Q: A methionine on a target helix touches four side chains of the starting antibody Fv. The target is the signal recognition particle 9 kDa protein from Nyssorhynchus, possibly one domain of it.

Target sequence: MVFVKSWEDFEIAAENMYMANPCQCRFTMKYTHARGAVVLKLTDNSKCVQYKTEVLSELKRIEKFSGNLIQMMASRE

Starting Fv: VH: EVQLVQSGAEVKKPGSSVKVSCKASGGTFSSYSYSWVRQAPGQGLEWMGVIYPKYGITNYAQKFQGRVTITADESTSTAYMELSSLRSEDTAVYYCARSYRGPLSLSLVYWGQGTLVTVSS VL: NFMLTQPHSVSESPGKTVTISCTRSSGSIRNSYVQWYQQRPGSAPTTVIYEDDERPSGVPDRFSGSIDSSSNSASLTISGLKTEDEADYYCQSLDPSRGRAVFGGGTKLTVL

Computed backbone of the complex, before any changes:
């Protein structure tokens, strides 16, 4: 389980993880009340990458990435 | 500095094939995706397909499926596009373009200079 | 599956402001990032806006991008028009369900 330090590193790592194993990847996004933070997680059967932010200006990027990835996952039937 | 340098102009006969190269510099070659986009004279930009070199995965526009092959060579940091069974309507400038940060965004931020392919008898 | 529709041409005088629209036919314009390219005659496209509203290094701040959810469109705005801005402009977005780039038809900007 790895928390990456920047959004750019998370985006690259998550996209590469998805490309390597698209059928096994699971994506979650949570709001944590205790910290006012958003946590993103992508995992497969063996690896996990996470990013956490309390920075509101990053929410646009997070929304775009999440929507894009979810649409890709949904279209894989 | 990101640069995409393409091979020179080509003149081809109908029914033949052309293979255009795109040498990338700046960043790790396989960390990005590379798209091919063409532009016929007086026309707009038309996306042909993409390669994800790290995984060797390609995706082609339906119009070109069966005629286009996109490949990559990590040792030379070069992407290739080959278009077969050429017709006069394939006369166009062919561009390579690279994704900005990750492979999946298809934010085609960096562009090659273009390669004119002329198909005439 | 969606299309991006741009006006065929726009014109404006030097020193003025022009806005070029890019309307998405289905699904929300907010679902994917929009890029804008400038293409001068005989030249390759160059990026003037990426990720909706970001400028690459070297692009003047008189170029700006915006998204309007109510009209389901993106816009490129060029203020303080110069004759060198005369070019074709294309918007582009991602269709993630098909894993492909979608281009608008292009807009010819004439600076009179």
């Amino acid at each position: 389980m790895v928390f990456v330090k920047s959004w750019e590193d998370f985006e690259i790592a998550a996209e590469n993880m998805y490309m390597a194993n698209p059928c096994q990847c699971r994506f979650t996004m949570k709001y944590t009340h205790a910290r006012g933070a958003v946590v993103l997680k992508l995992t497969d059967n063996s690896k996990c990458v996470q990013y956490k932010t309390e920075v509101l200006s990053e929410l646009k990027r997070i929304e775009k990435f999440s929507g894009n990835l979810i649409q890709m996952m949904a279209s894989r039937e | 500095e990101v640069q995409l340098v393409q091979s020179g102009a080509e003149v081809k006969k109908p029914g033949s094939s052309v293979k255009v190269s795109c040498k990338a510099s700046g960043g790790t070659f396989s960390s990005y995706s590379y798209s091919w986009v063409r532009q016929a004279p007086g026309q707009g930009l038309e996306w042909m397909g993409v390669i994800y070199p790290k995984y060797g995965i390609t995706n082609y526009a339906q119009k070109f499926q069966g005629r286009v092959t996109i490949t990559a060579d990590e040792s030379t940091s070069t992407a290739y596009m080959e278009l077969s069974s050429l017709r006069s309507e394939d006369t166009a400038v062919y561009y390579c373009a690279r994704s900005y940060r990750g492979p999946l965004s298809l934010s085609l931020v960096y562009w090659g200079q273009g390669t004119l392919v002329t198909v005439s008898s | 599956n969606f299309m991006l529709t741009q006006p065929h041409s726009v014109s404006e005088s030097p020193g003025k402001t022009v806005t070029i629209s890019c309307t998405r036919s289905s699904g929300s314009i907010r679902n994917s990032y929009v890029q804008w390219y400038q293409q001068r005659p005989g030249s390759a496209p160059t990026t003037v806006i990426y990720e909706d509203d970001e400028r690459p290094s070297g692009v003047p701040d008189r170029f700006s991008g915006s998204i309007d959810s109510s009209s389901n469109s993106a816009s490129l705005t060029i203020s303080g028009l110069k004759t060198e801005d005369e070019a074709d402009y294309y918007c582009q977005s991602l269709d993630p369900s098909r894993g492909r780039a979608v281009f608008g038809g292009g807009t010819k900007l004439t600076v009179l």

How do they meet?

A: The structures and binding effects here are all computed predictions, not experimental findings. Numbering runs sequentially along each chain; binder residues carry VH or VL, and unlabelled ones are the target's. That methionine, Met19, lies against VH Tyr52, VH Tyr55, VH Ile57 and VH Leu104. VH also reaches Glu11 and Glu15, while VL follows the stretch from Lys60 to Ser75.

Q: Would VH p.Ile57Lys with VL p.Gly99Arg make binding worse or better?

A: Better, by prediction, and both enter the parent sequence, on which new candidates are built. VH Ile57 rests against Met19, whereas the lysine hydrogen-bonds to its backbone. VL Arg99 bonds to Tyr18 and the Met72 backbone, where glycine has no lasting contact. Long hydrogen-bond donors may suit both spots, although VL Ser32 loses its backbone bond to Lys64.

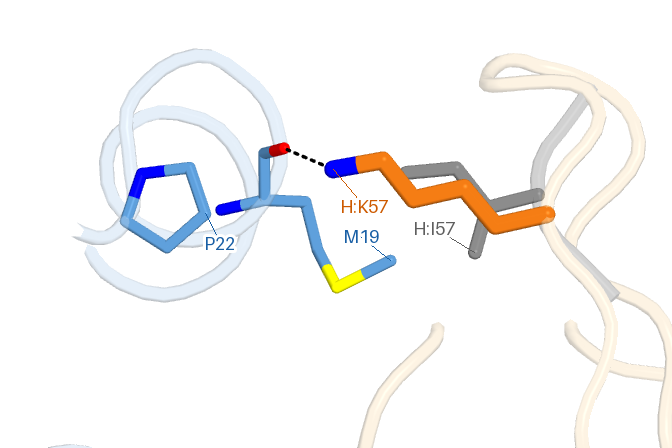
VH p.Ile57Lys beside Met19 and Pro22, with the old side chain gray, the new one orange and target residues blue. Here and below, any dashes link polar atoms that lie close in one sampled model; only those that persist from model to model count as bonds in the text.

Q: Tighter or looser after VL p.Tyr33Glu?

A: Far looser, as modelled. The tyrosine lies against Lys64, and with glutamate the complex cannot be placed reliably. Apparently an opposite charge cannot replace the ring's packing.

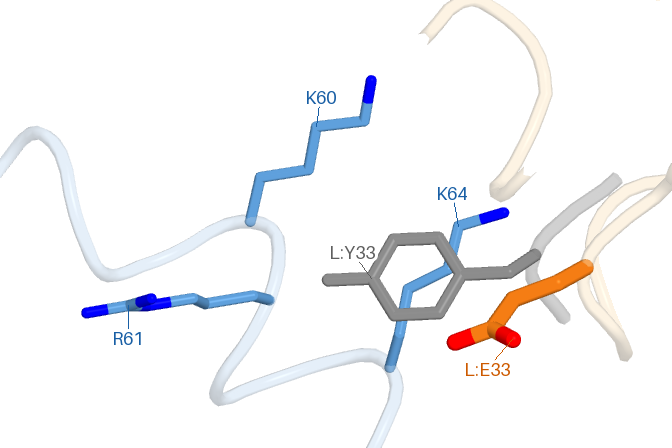
VL p.Tyr33Glu near target Lys60, Arg61 and Lys64.

Q: Does VH p.Pro103Leu retain, exceed or fall short of the parent sequence's binding?

A: It is predicted to exceed it, and is kept. Both residues touch Glu15, but leucine adds a backbone hydrogen bond, plausibly through the amide hydrogen that proline lacks. VH Lys54 also gains a bond to Asn16.

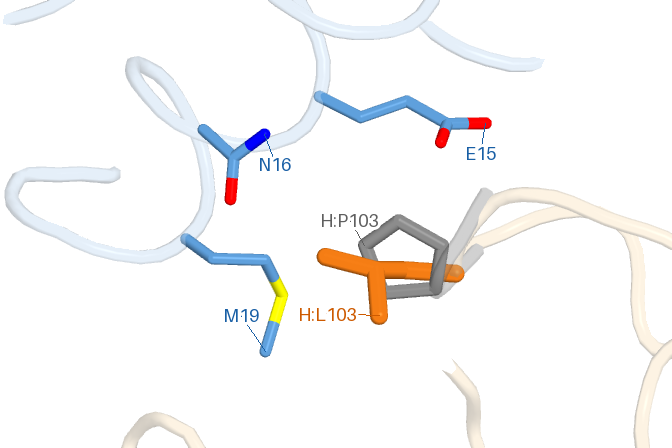
VH p.Pro103Leu near target Glu15, Asn16 and Met19.

Q: Do VH p.Leu103Met and VL p.Asp52Thr disrupt association?

A: Yes, computed association weakens. Methionine keeps the Glu15 contacts and reaches Asn16 and Met19, but threonine gives up a salt bridge to Lys64, and VL Pro96 leaves Asn68. Those losses may outweigh the gains, which include new VL hydrogen bonds to Lys64 and Phe65.

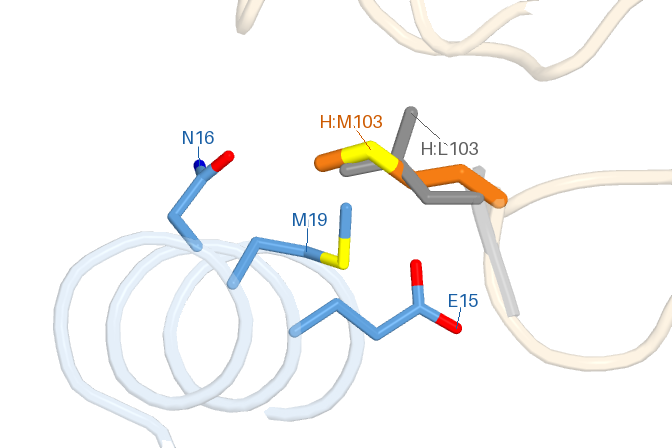
VH p.Leu103Met near target Glu15, Asn16 and Met19.

Q: Would VH p.Ser105Leu with VL p.Glu54Lys be a step backward?

A: No, a predicted step forward, and both carry on. The serine only grazes Glu15, while leucine settles against Phe65 and Asn68. VL position 54 has no stable contact either way, so the added packing is the likelier cause, though neither edit is tested alone.

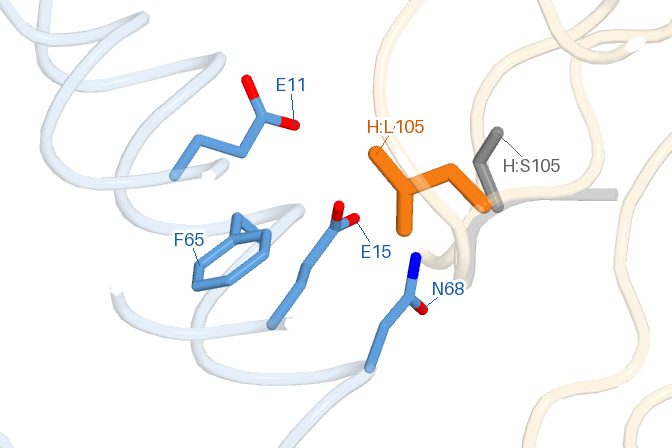
VH p.Ser105Leu near target Glu15, Phe65 and Asn68.

Q: Is binding worse or better with VH p.Leu104Ile and VL p.Ser32Asp?

A: Far worse in the model. Isoleucine, branching nearer the backbone, gains Phe65 but loses Tyr18, Met19 and the backbone bond to Glu15. Aspartate loses serine's hydrogen bond to Asn68. Either edit could be responsible.

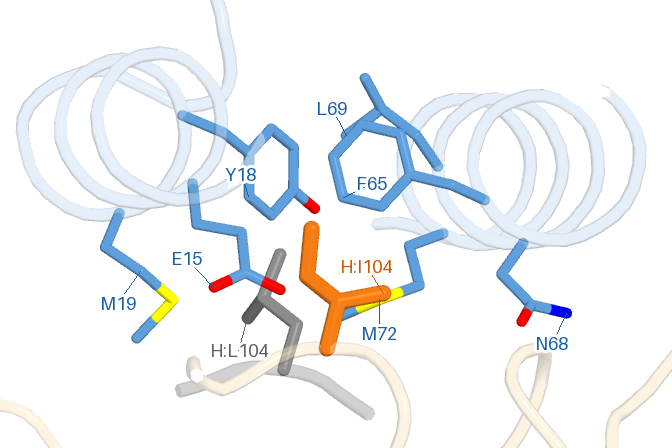
VH p.Leu104Ile among target Glu15, Tyr18, Met19, Phe65 and Met72.

Q: Tighter or looser after VL p.Arg30Glu and VL p.Asn31Met?

A: Neither, really, by prediction, so the parent sequence stays. VL position 30 loses its backbone bond to Lys64, while the methionine makes one to Asn68 and touches Gly67 and Gln71. The changes may cancel.

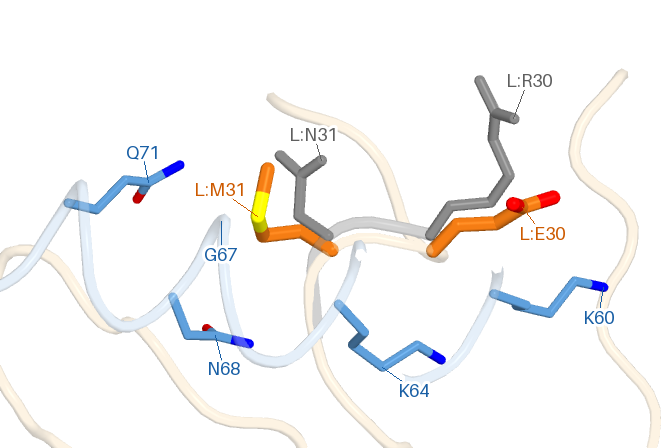
VL p.Arg30Glu and VL p.Asn31Met near target Lys64, Gly67, Asn68 and Gln71.

Q: Does a candidate with VH p.Arg101Asn and VL p.Arg99Ile match, exceed or fall short of the parent sequence?

A: Its expected binding falls far short. The edits remove the arginine paired with Glu11 and the one bonded to Tyr18 and Met72. No dependable arrangement emerges, so the replacements' contacts are unknown.

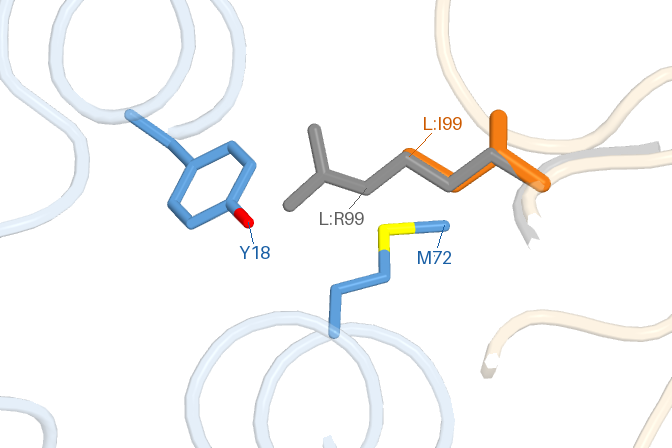
VL p.Arg99Ile near target Tyr18 and Met72.

Q: Do VH p.Lys57Phe and VL p.Tyr33Gln disrupt association?

A: Yes, severely, in the prediction, and the complex's geometry is uncertain. Phenylalanine cannot supply lysine's hydrogen bond to Met19, and glutamine has no ring to lay against Lys64. This echoes the earlier loss of VL Tyr33, though both edits may contribute.

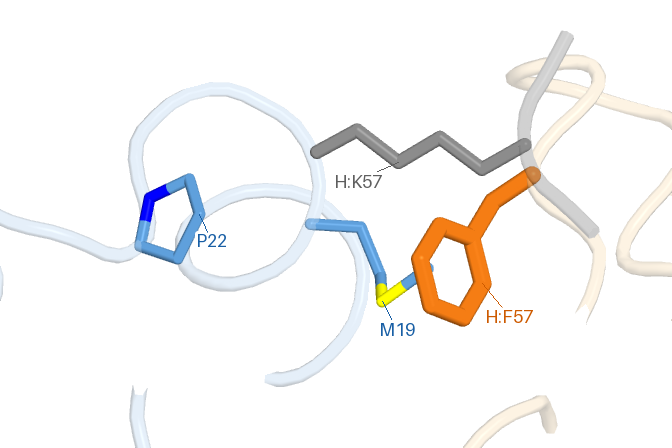
VH p.Lys57Phe near target Met19 and Pro22.

Q: Would VH p.Leu105Arg be a step backward?

A: Yes, modelled binding worsens. Arginine trades packing against Phe65 and Asn68 for a salt bridge to Glu11. Meanwhile VH Arg101 loses its own bridge there, and VH Leu104 its backbone bond to Glu15. The new charge seems to compete for a partner already taken.

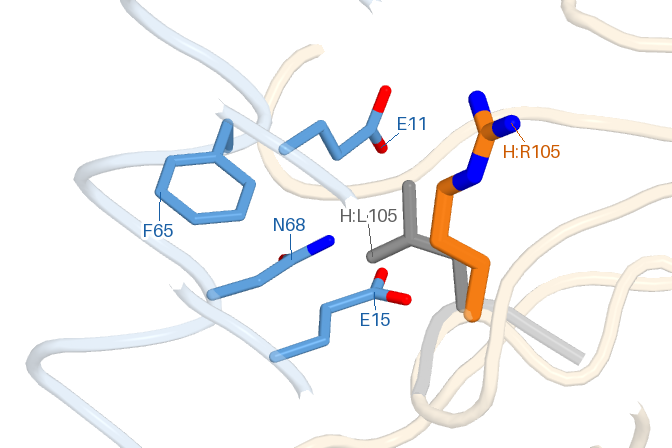
VH p.Leu105Arg near target Glu11, Glu15, Phe65 and Asn68.

Q: Would VH p.Leu103Asn with VL p.Ser32Leu bind worse or better?

A: Worse, as computed. Asparagine preserves the Glu15 contacts, while VL Leu32 swaps the Asn68 hydrogen bond for a backbone bond to Lys64. Neighbouring VL residues gain contacts, but VH Leu105 leaves Phe65 and Asn68, and VH Lys57 stops packing against Met19, suggesting a poorer overall fit.

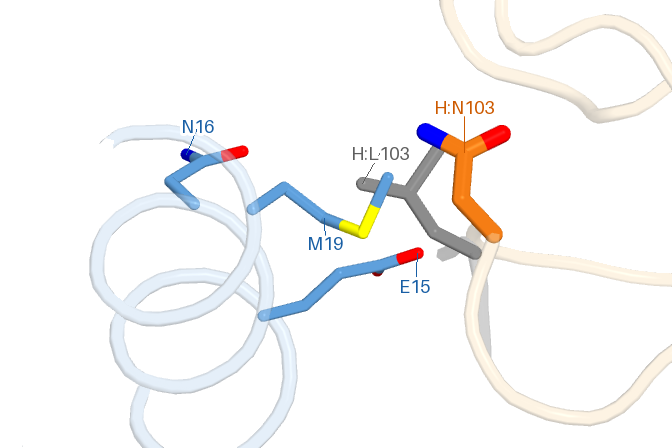
VH p.Leu103Asn near target Glu15, Asn16 and Met19.

Q: Tighter or looser after VL p.Ser32Asp and VL p.Leu94Gly?

A: Far looser, the model predicts. The serine's bond to Asn68 disappears, and glycine removes leucine's light touch on Asn68 and Met72. VH Lys57 also loses Met19, and VH Leu105 loses Phe65.

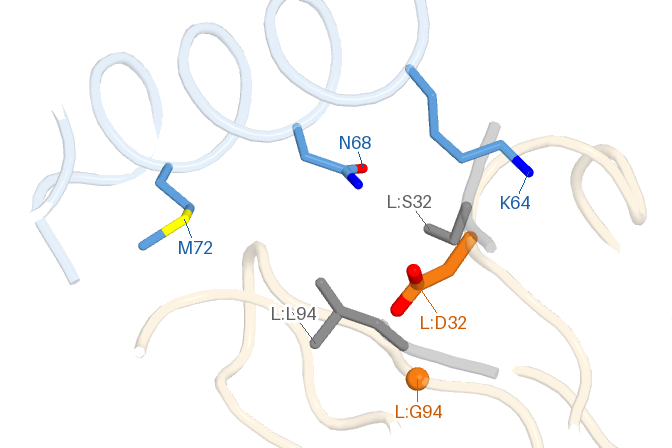
VL p.Ser32Asp and VL p.Leu94Gly near target Lys64, Asn68 and Met72.

Q: Does VL p.Ser32Asp alone retain, exceed or fall short of the parent sequence's binding?

A: It is predicted to fall far short. Aspartate merely brushes Lys64 and Asn68, without serine's hydrogen bond, and VH packing on Glu15 and Phe65 thins. This spot seems to need a small, neutral side chain. The edit could explain both earlier candidates containing it, leaving their other edits unjudged.

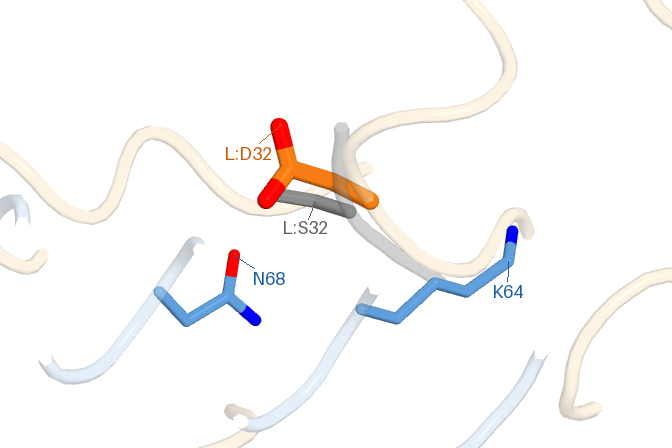
VL p.Ser32Asp near target Lys64 and Asn68.

Q: Do VH p.Leu105Gly and VL p.Arg99Gly disrupt association?

A: Yes, predicted association drops sharply. Neither glycine holds the target, so leucine's contacts with Phe65 and Asn68 and arginine's with Tyr18 and Met72 vanish. A new salt bridge from VL Asp52 to Lys60 apparently cannot compensate.

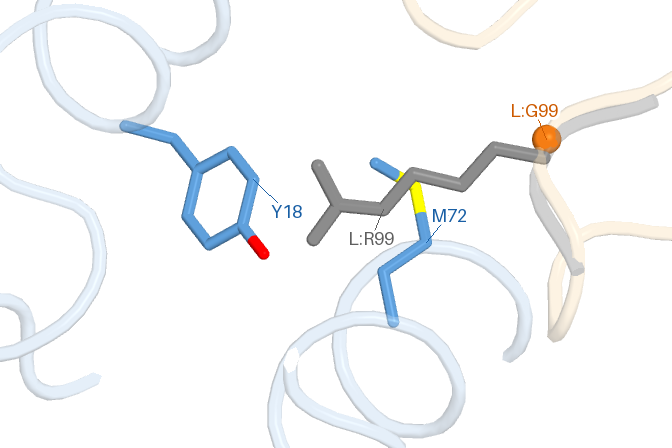
VL p.Arg99Gly near target Tyr18 and Met72.

Q: Would VL p.Asp52Glu with VL p.Arg99Ile be a step backward?

A: Yes, computed binding worsens. Glutamate keeps the Lys64 salt bridge. Isoleucine still touches Met72 but cannot make arginine's hydrogen bonds, probably the greater cost. VH Leu105 also slips off Asn68.

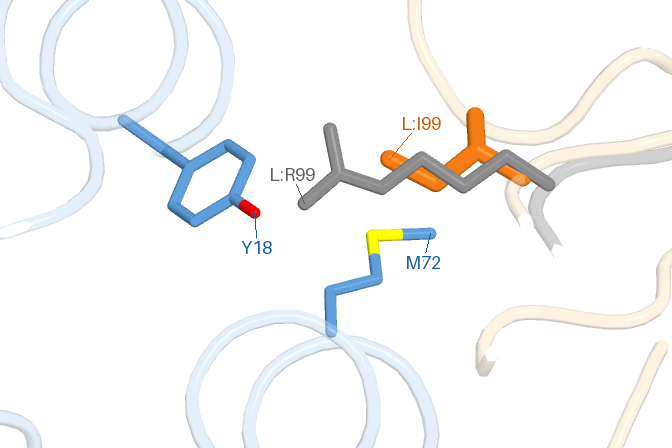
VL p.Arg99Ile beside target Tyr18 and Met72.

Q: Would VH p.Ser99Thr make binding worse or better?

A: Better, by prediction, and it joins the parent sequence. Neither residue steadily touches the target, though VL Leu94 now rests against Asn68. The extra methyl group might shape the VH loop, but direct contacts do not explain the gain.

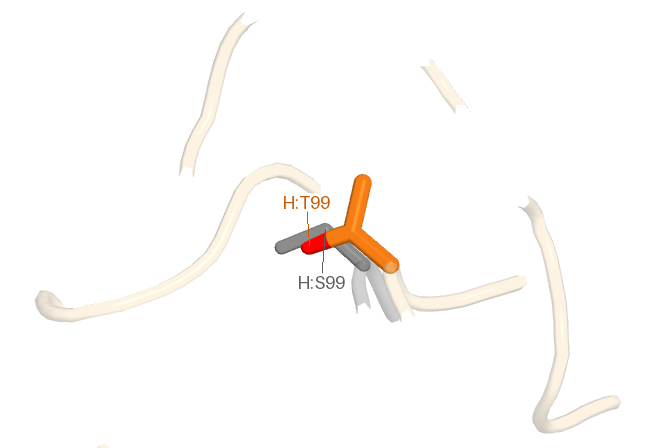
VH p.Ser99Thr, with no target residue close enough to draw.

Q: Tighter or looser after VH p.Tyr55Met and VL p.Asp52Phe?

A: Far looser, as modelled. Methionine keeps Met19 and Ala20 but loses tyrosine's hydrogen bonds to Asn16, and VH Lys54 loses its bond there too. Phenylalanine lies against Lys60 and Lys64 without the salt bridge. Nonpolar contact seems a poor substitute for these polar pairings.

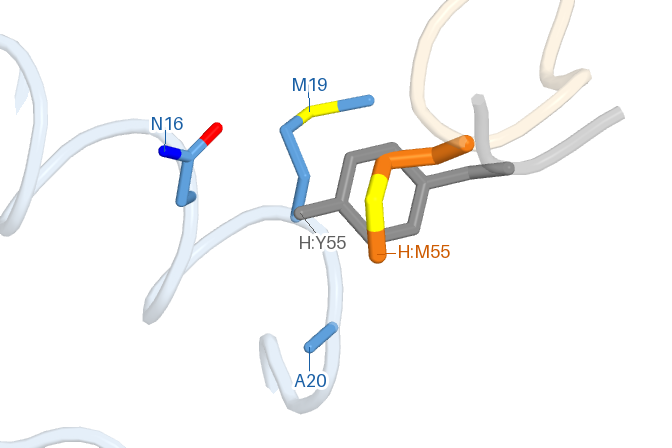
VH p.Tyr55Met near target Asn16, Met19 and Ala20.

Q: Which candidate comes out best overall?

A: The one combining VH p.Ile57Lys, p.Ser99Thr, p.Pro103Leu and p.Ser105Leu with VL p.Glu54Lys and p.Gly99Arg. It is predicted to bind far better than the start, with a confidently modelled interface.

Its sequence: VH: EVQLVQSGAEVKKPGSSVKVSCKASGGTFSSYSYSWVRQAPGQGLEWMGVIYPKYGKTNYAQKFQGRVTITADESTSTAYMELSSLRSEDTAVYYCARTYRGLLLLSLVYWGQGTLVTVSS VL: NFMLTQPHSVSESPGKTVTISCTRSSGSIRNSYVQWYQQRPGSAPTTVIYEDDKRPSGVPDRFSGSIDSSSNSASLTISGLKTEDEADYYCQSLDPSRRRAVFGGGTKLTVL

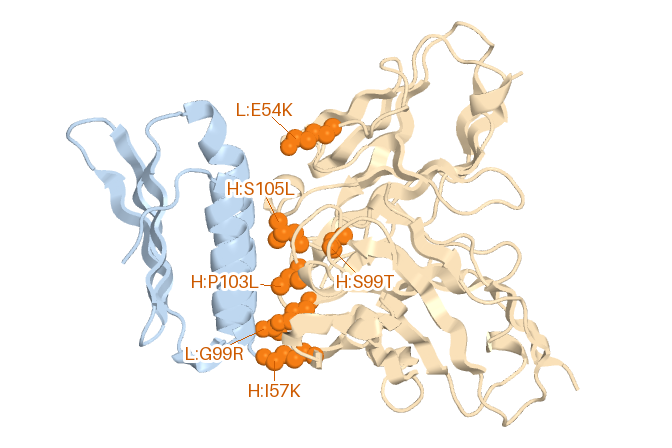
The whole final complex, with the target pale blue, the binder pale orange and side chains that differ from the start as orange spheres.

Q: What does this target want from a binder?

A: Around Met19, the predictions favor packing edged with hydrogen bonds: VH Tyr55 reaching Asn16, VH Lys57 at the Met19 backbone, and VH Leu103 and VH Leu104 offering their backbones to Glu15. They favor nonpolar VH Leu105 against Phe65, a long donor such as VL Arg99 at Tyr18 and Met72, and VH Thr99 behind the interface. Lys64 suits aromatic VL Tyr33 and an acid at VL position 52, Asn68 suits small, neutral VL Ser32, and Glu11 pairs with VH Arg101.

They most clearly disfavor aspartate at VL position 32, glutamate at VL position 33 and a competing arginine at VH position 105. With less certainty, since those edits come in pairs, they also disfavor trading hydrogen bonds or salt bridges for nonpolar bulk.